A nanobody against a Hyphomicrobiales cold-shock protein

The starting design is a nanobody that lays its three CDR loops across the aromatic face of a β-sheet in its target, a Hyphomicrobiales protein of the cold-shock DNA-binding family. All structures and outcomes here are model predictions, not experimental findings.

Starting nanobody: QVQLVESGGGLVQPGGSLRLSCAASGSISNVALLGWYRQAPGEQRESVASMYDGGHLDYADSVKGRFTISRDNAKNTVALQMNSLKPEDTAVYYCHAVYLRGEDNDNYWGQGTQVTVSS

Target: MNFFCVTITRNVRVCALEKNMTTGTVKWFNGQKGFGFIQPDDGGNDVFVHVSAVERAGLAGLAEGQKVNFELKTDKMRGKVSAENLSLA

The two are predicted to dock like this:
Amino acid sequence: MNFFCVTITRNVRVCALEKNMTTGTVKWFNGQKGFGFIQPDDGGNDVFVHVSAVERAGLAGLAEGQKVNFELKTDKMRGKVSAENLSLA
Amino acid sequence: QVQLVESGGGLVQPGGSLRLSCAASGSISNVALLGWYRQAPGEQRESVASMYDGGHLDYADSVKGRFTISRDNAKNTVALQMNSLKPEDTAVYYCHAVYLRGEDNDNYWGQGTQVTVSS
Repeated sequence: MNFFCVTITRNVRVCALEKNMTTGTVKWFNGQKGFGFIQPDDGGNDVFVHVSAVERAGLAGLAEGQKVNFELKTDKMRGKVSAENLSLA
Repeated sequence: QVQLVESGGGLVQPGGSLRLSCAASGSISNVALLGWYRQAPGEQRESVASMYDGGHLDYADSVKGRFTISRDNAKNTVALQMNSLKPEDTAVYYCHAVYLRGEDNDNYWGQGTQVTVSS
């Protein structure tokens, strides 16, 4: 997680997170079951995505072959890896 | 908790064949994803073959037409038939299973089996 700060006025700074987004291709999605998988472009494991994350991005669903940007959410204790903060690429 | 154990790796000449098997300690009938991944020394682990819920298959471009993923739900096994093997297929091969859990998922990996393709 990187920060990027700019000074708006002499006394005010606004800091924004520089997002670490990954780009990938939707490999499979089932809107009825409510989940799918995204293959990152840089390789690595297929990433699980739940329909709730798709809906939060304002998308009606995902289609096989669709390019998306996303953040990788990892919980190694439970072996969880999922996609969040999706957008069309 | 599910345990995955791979077998069937070994040394083979270019053009040869191997069949990998992965035994699961639990049911694979309701998995979200069954797959085979591989990792060569110093490289990132990459997807080789995936079987999604409903039976949809996906293969890496480098293995299409040469590798076939299959499963046997009664035996709780996943197999990878590898034909026309090339030196670039040399890697440790991992069995992978993803189970749906509410809005989340549980991931399981095997310990890996070495495949070496060399003259």

Residues are numbered sequentially along each chain, not by an antibody scheme. The binder's A32, L33, V98 and L100 together cover target F35, F37 and F48. In CDR2, Y52, D53 and H56 surround target W28, while D53 and D58 pair with target K33 and K27, respectively. CDR3 also reaches target H50 and the basic stretch around R78 and K80, and framework residues Y37 and W109 rest against target N45. Each variant is built on and compared with the best design so far, called the reference.

D58T with D106A leaves predicted binding unchanged. Threonine gives up the salt bridge to target K27, while position 106 only grazes the target before and after. That bridge appears dispensable here, and the starting design remains the reference.

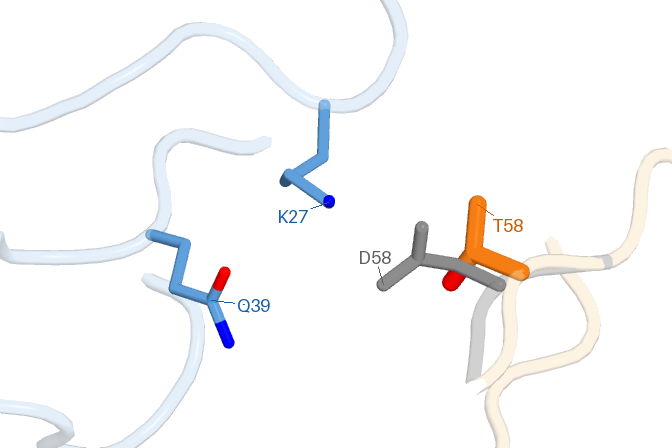
D58T beside target K27 and Q39, with the old side chain in gray, the new one in orange and target residues in blue. The close-ups each come from a single predicted structure, whose polar contacts are dashed; only those that persist from model to model count as bonds in the text.

With L33I and D104W, predicted affinity falls sharply. In the reference, L33 lies against target F37 and D104 forms a salt bridge with target K80. Tryptophan cannot keep that charge pair, but the variant has no reliable modelled placement, so the cause is uncertain.

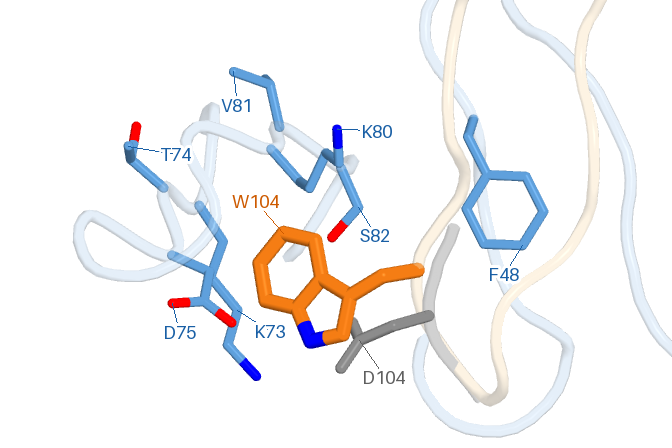
D104W among target F48, K73, K80 and S82.

S50R and Y52W, both in CDR2, come out behind in the prediction. Arginine gains a salt bridge to target D46, while tryptophan still meets target W28 and F37 but loses the tyrosine's hydrogen bond to D46. Binder Y37 also loses its hold on target N45 and the D46 backbone, suggesting that the larger side chains disturb the fit nearby.

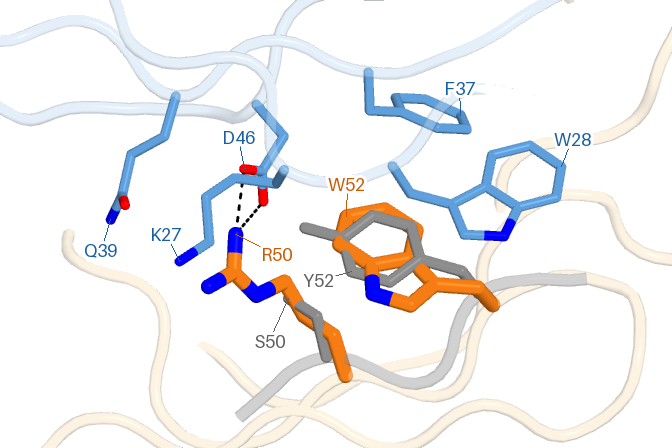
Y52W and S50R near target K27, W28, F37 and D46.

The combination of A32W, Y52R, V98F and N105L is strongly disfavored by the calculation. The original residues all touch the target's aromatic patch, and no dependable binding geometry emerges without them. Crowding at binder positions 32 and 98 is plausible, as is a cost for losing the tyrosine.

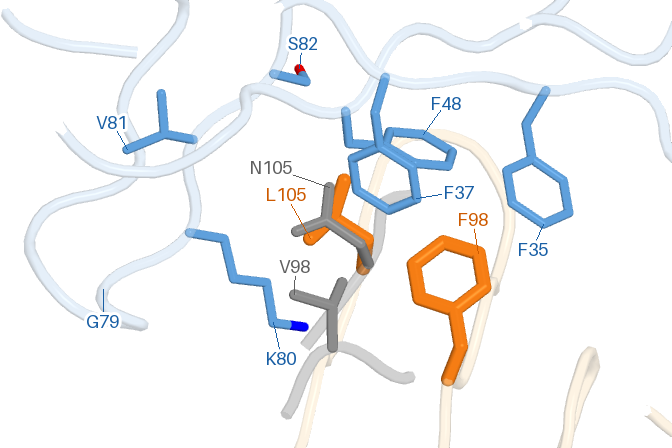
N105L and V98F with target F35, F37, F48 and V81.

With L33Y, R101V, D104G and N105A, predicted binding is improved, and this variant becomes the reference. Tyrosine keeps the contact with target F37, and valine removes a positive charge close to target R78 and K80. Glycine gives up the salt bridge to target K80, while alanine stays on target F48 without the asparagine's hydrogen bond to the V81 backbone. Binder E103 gains a hydrogen bond to target S52. Relief of charge repulsion may contribute, though no mutation is tested alone.

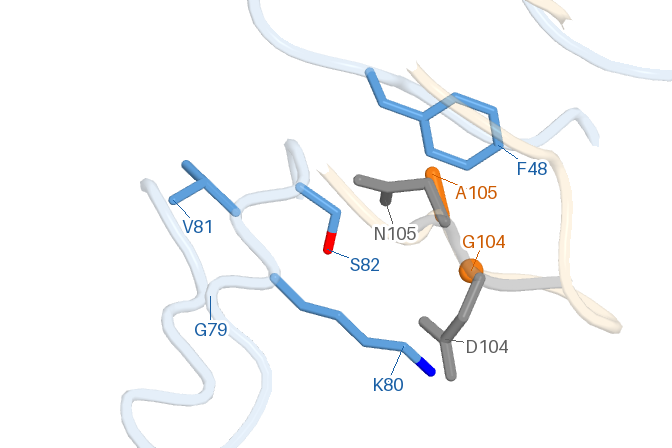
N105A and D104G beside target F48, K80 and V81.

Y33W, Y52M, D106W and N107S make the modelled interaction much weaker. They replace side chains that contact target F37, hydrogen-bond to target D46 and the G79 backbone, and pair with target R78. The complex cannot be modelled with confidence, so which loss matters is unknown.

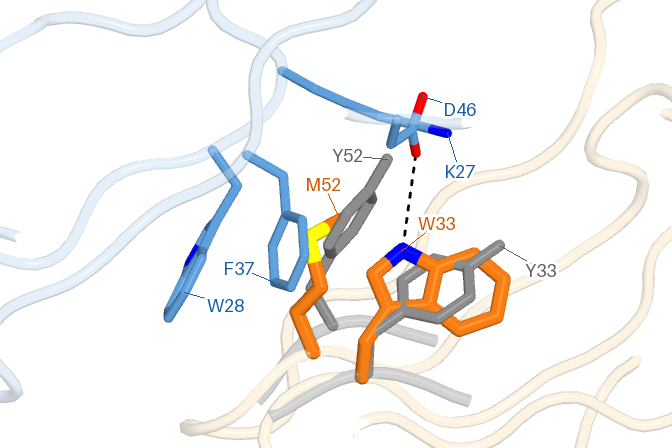
Y52M and Y33W near target K27, W28, F37 and D46.

Y33K together with H56K leaves predicted affinity about level, and neither is kept. The lysines maintain contact with target F37 and W28 and add salt bridges to target D46 and E64, respectively. Meanwhile binder Y52 loses contact with target K27, and N107 loses its bond to the target G79 backbone. Gains and losses may cancel.

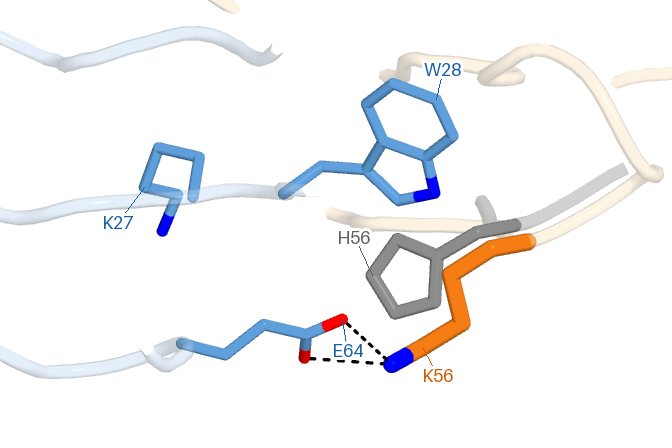
H56K beside target K27, W28 and E64.

Predicted binding is also unchanged by D58S with E103L, so the reference stands. Serine replaces the salt bridge to target K27 with a hydrogen bond. Leucine still rests on target H50 but cannot bond to target S52. Neither original polar contact seems essential, although a new salt bridge from binder D106 to target K80 could be compensating.

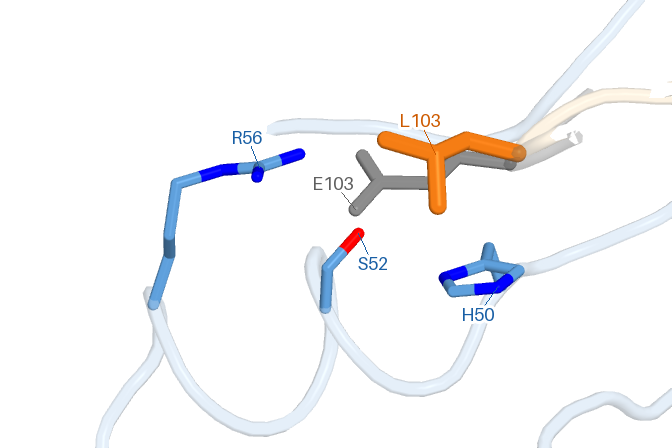
E103L beside target H50, S52 and R56.

A105D and N107D reduce predicted binding. Both aspartates form salt bridges with target K80, yet binder A32 and Y52 lose contact with target F37 and K27, respectively. D105 also sits against target F48, where stripping water from a carboxylate may cost more than the charge pairs return.

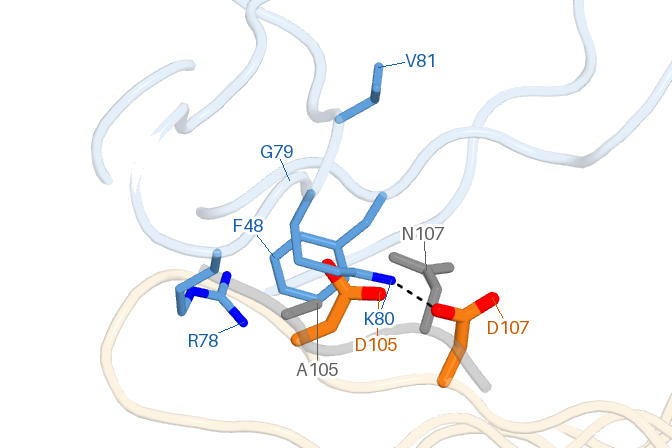
A105D and N107D with target F48, R78, G79 and K80.

Y52H paired with D53Y comes out far behind in the prediction. In the reference, both positions touch target W28, with Y52 hydrogen-bonded to target D46 and D53 paired with target K33. The variant finds no trustworthy placement, perhaps because this region needs both the tyrosine's reach and the aspartate's charge.

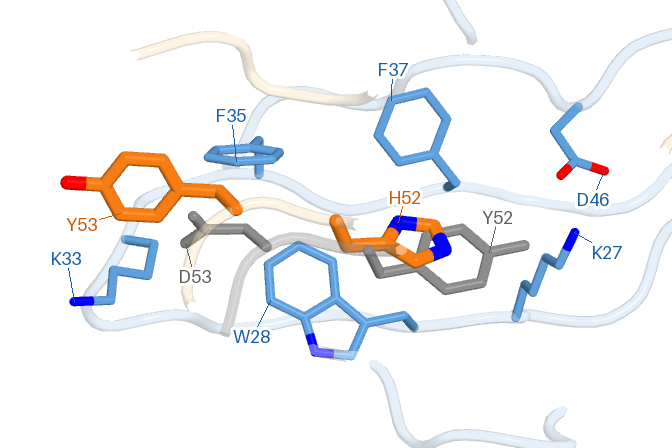
D53Y and Y52H among target W28, K33, F35, F37 and D46.

When Y33F is combined with E103Y, predicted affinity falls. The new rings keep the contacts with target F37 and H50, respectively, but the hydrogen bond to target S52 disappears. The E103L variant loses that same bond at no net cost, so the contacts do not fully explain this result.

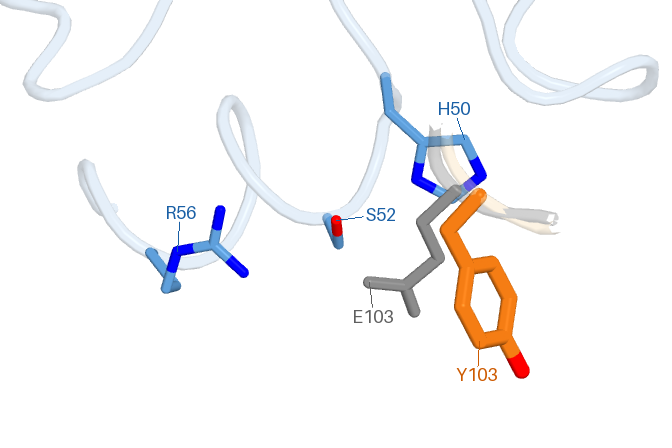
E103Y beside target H50, S52 and R56.

Y33L with A105E is disfavored by the calculation. Leucine, the starting residue, still meets target F37, and glutamate lies against target F48, while binder N107 loses its bond to the target G79 backbone. An acid again seems a poor partner for that phenyl ring, though losing the tyrosine could also matter.

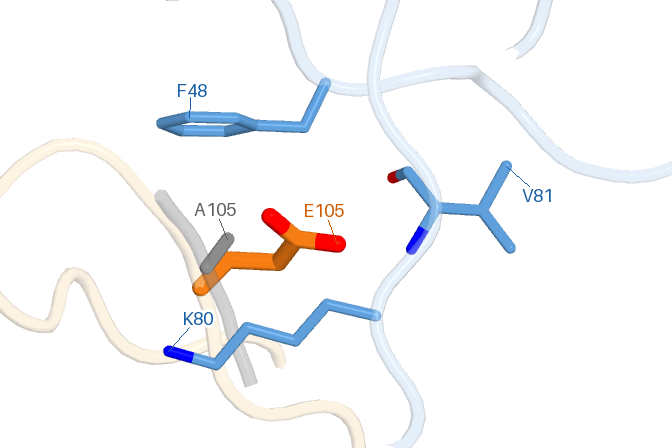
A105E near target F48, K80 and V81.

The modelled interaction gets weaker with H56W and G104F. Tryptophan contacts target W28 as histidine does, and phenylalanine leans on target K80 where glycine makes hardly any contact. Binder Y52 slips away from target K27. The added aromatic bulk brings no net benefit, but the contacts give no clear reason.

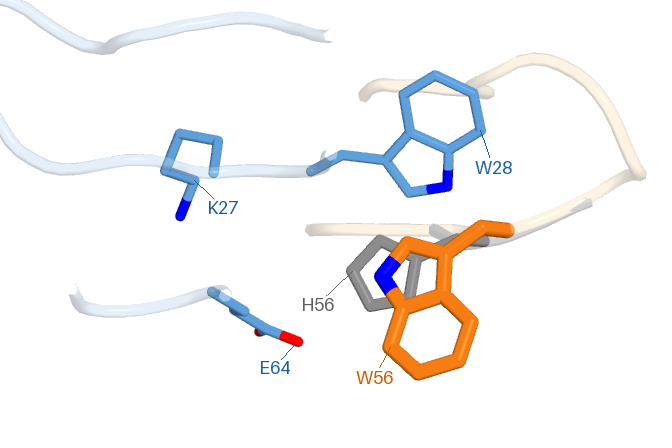
H56W beside target K27, W28 and E64.

D53W, V98L, L100R and D106E greatly reduce predicted binding. Contact with the target's aromatic patch survives, and arginine adds hydrogen bonds to target H50 and the K33 backbone. However, the salt bridges from D53 to target K33 and from D106 to target R78 are gone. Those losses, or a charge placed against target F35 and F48, may outweigh the new bonds.

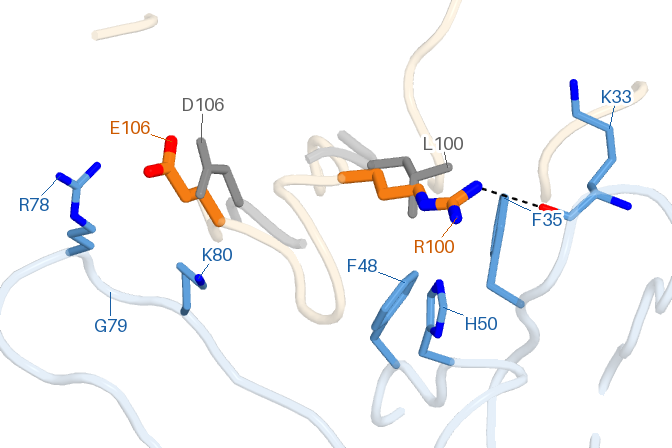
L100R and D106E with target K33, F35, F48, H50 and R78.

H56K with L100P comes out ahead in the prediction, and both mutations enter the reference. Lysine lies along target W28 and forms a salt bridge with target E64, a setting suited to its hydrocarbon stem and charged tip. Proline keeps the contacts with target F35 and F48 and may stiffen CDR3. H56K gives no net gain alongside Y33K, so either proline helps here or Y33K masks a benefit there.

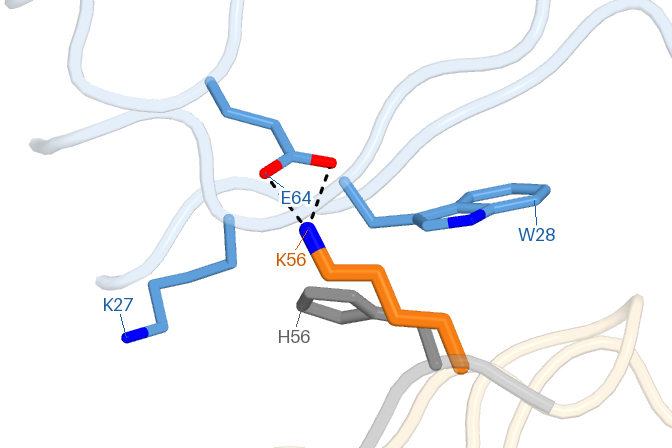
H56K with target K27, W28 and E64.

With G55V and G104D, predicted affinity rises, making this variant the reference. Position 55 has no consistent target contact as either residue. The restored aspartate now pairs with target K73, rests on K80 and hydrogen-bonds to S82, whereas in the starting design its salt bridge is to K80. Binder V98 also reaches target F48 and framework Q44 bonds to the target G43 backbone, although P100 leaves target F35. The altered loop may present the aspartate differently, but an indirect effect of valine cannot be excluded.

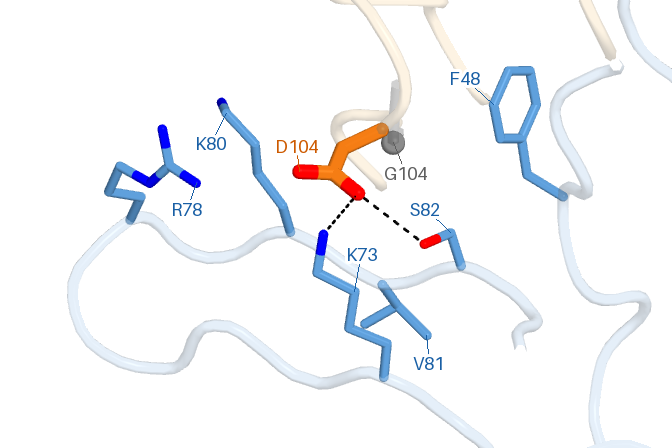
G104D among target F48, K73, K80 and S82.

Y33A, E103D, A105P and N107Q weaken the modelled interaction considerably. The shorter acid at 103 keeps target H50 but loses the hydrogen bond to target S52 and the salt bridge to target R56. Proline has no amide hydrogen, and the backbone bond between position 105 and target V81 is lost. Alanine also offers target F37 less surface. Any of these could contribute.

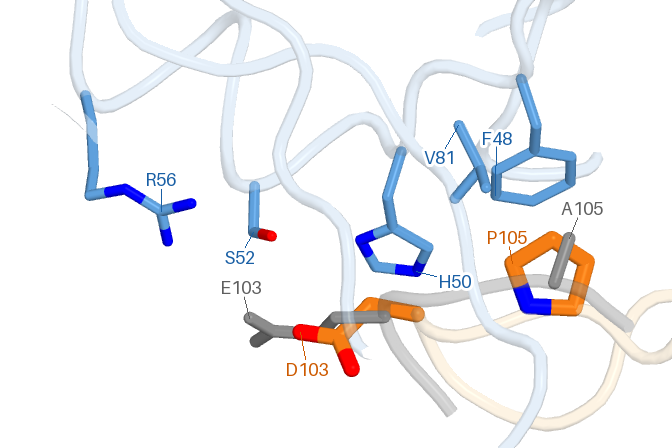
E103D and A105P with target F48, H50, S52, R56 and V81.

For Y33R, D58S, A105F and N107D, predicted binding is reduced. Arginine and aspartate gain salt bridges to target D46 and K80, while the one to target K27 is lost. Phenylalanine spreads over target F48, K80 and V81, but the backbone bond to V81 disappears, and binder V98 and P100 both leave F48. The large ring appears to displace its neighbors.

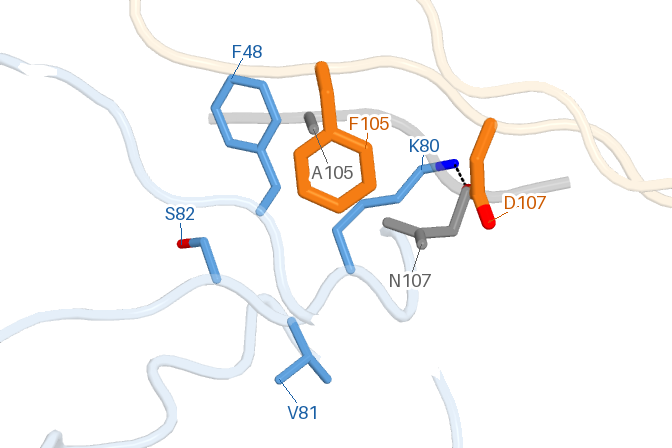
A105F and N107D near target F48, K80, V81 and S82.

The best design overall is the reference reached with G55V and G104D. It differs from the start by L33Y, G55V, H56K, L100P, R101V and N105A, with position 104 back to aspartate. Its predicted binding is greatly improved over the start, and its interface is modelled with confidence.

Final nanobody: QVQLVESGGGLVQPGGSLRLSCAASGSISNVAYLGWYRQAPGEQRESVASMYDGVKLDYADSVKGRFTISRDNAKNTVALQMNSLKPEDTAVYYCHAVYPVGEDADNYWGQGTQVTVSS

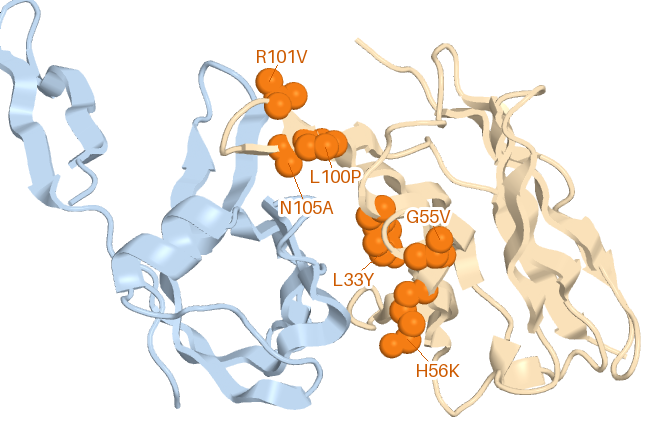
The final complex, with the target in pale blue, the binder in pale orange and side chains that differ from the start as orange spheres.

The predictions favor a binder that covers target F35, F37 and F48 with uncharged, mostly compact side chains: A32, V98, P100 and A105, joined by Y33. Around target W28 they favor keeping Y52 and D53, which combine close contact with bonds to target D46 and K33; every variant that replaces either comes out behind. At the rim, the preferred design matches charges, with binder K56 facing target E64, binder E103, D104 and D106 facing target R56, K73 and K80, and a neutral residue at 101. The salt bridge from binder D58 appears more negotiable.

Because the mutations come in groups, these preferences are inferences. The calculation disfavors variants with larger residues at binder position 98, aromatics at 104, or acids, proline or bulky residues at 105. It also gives no automatic reward for extra salt bridges, and seems to favor them where the fit over the target's aromatic face stays largely intact.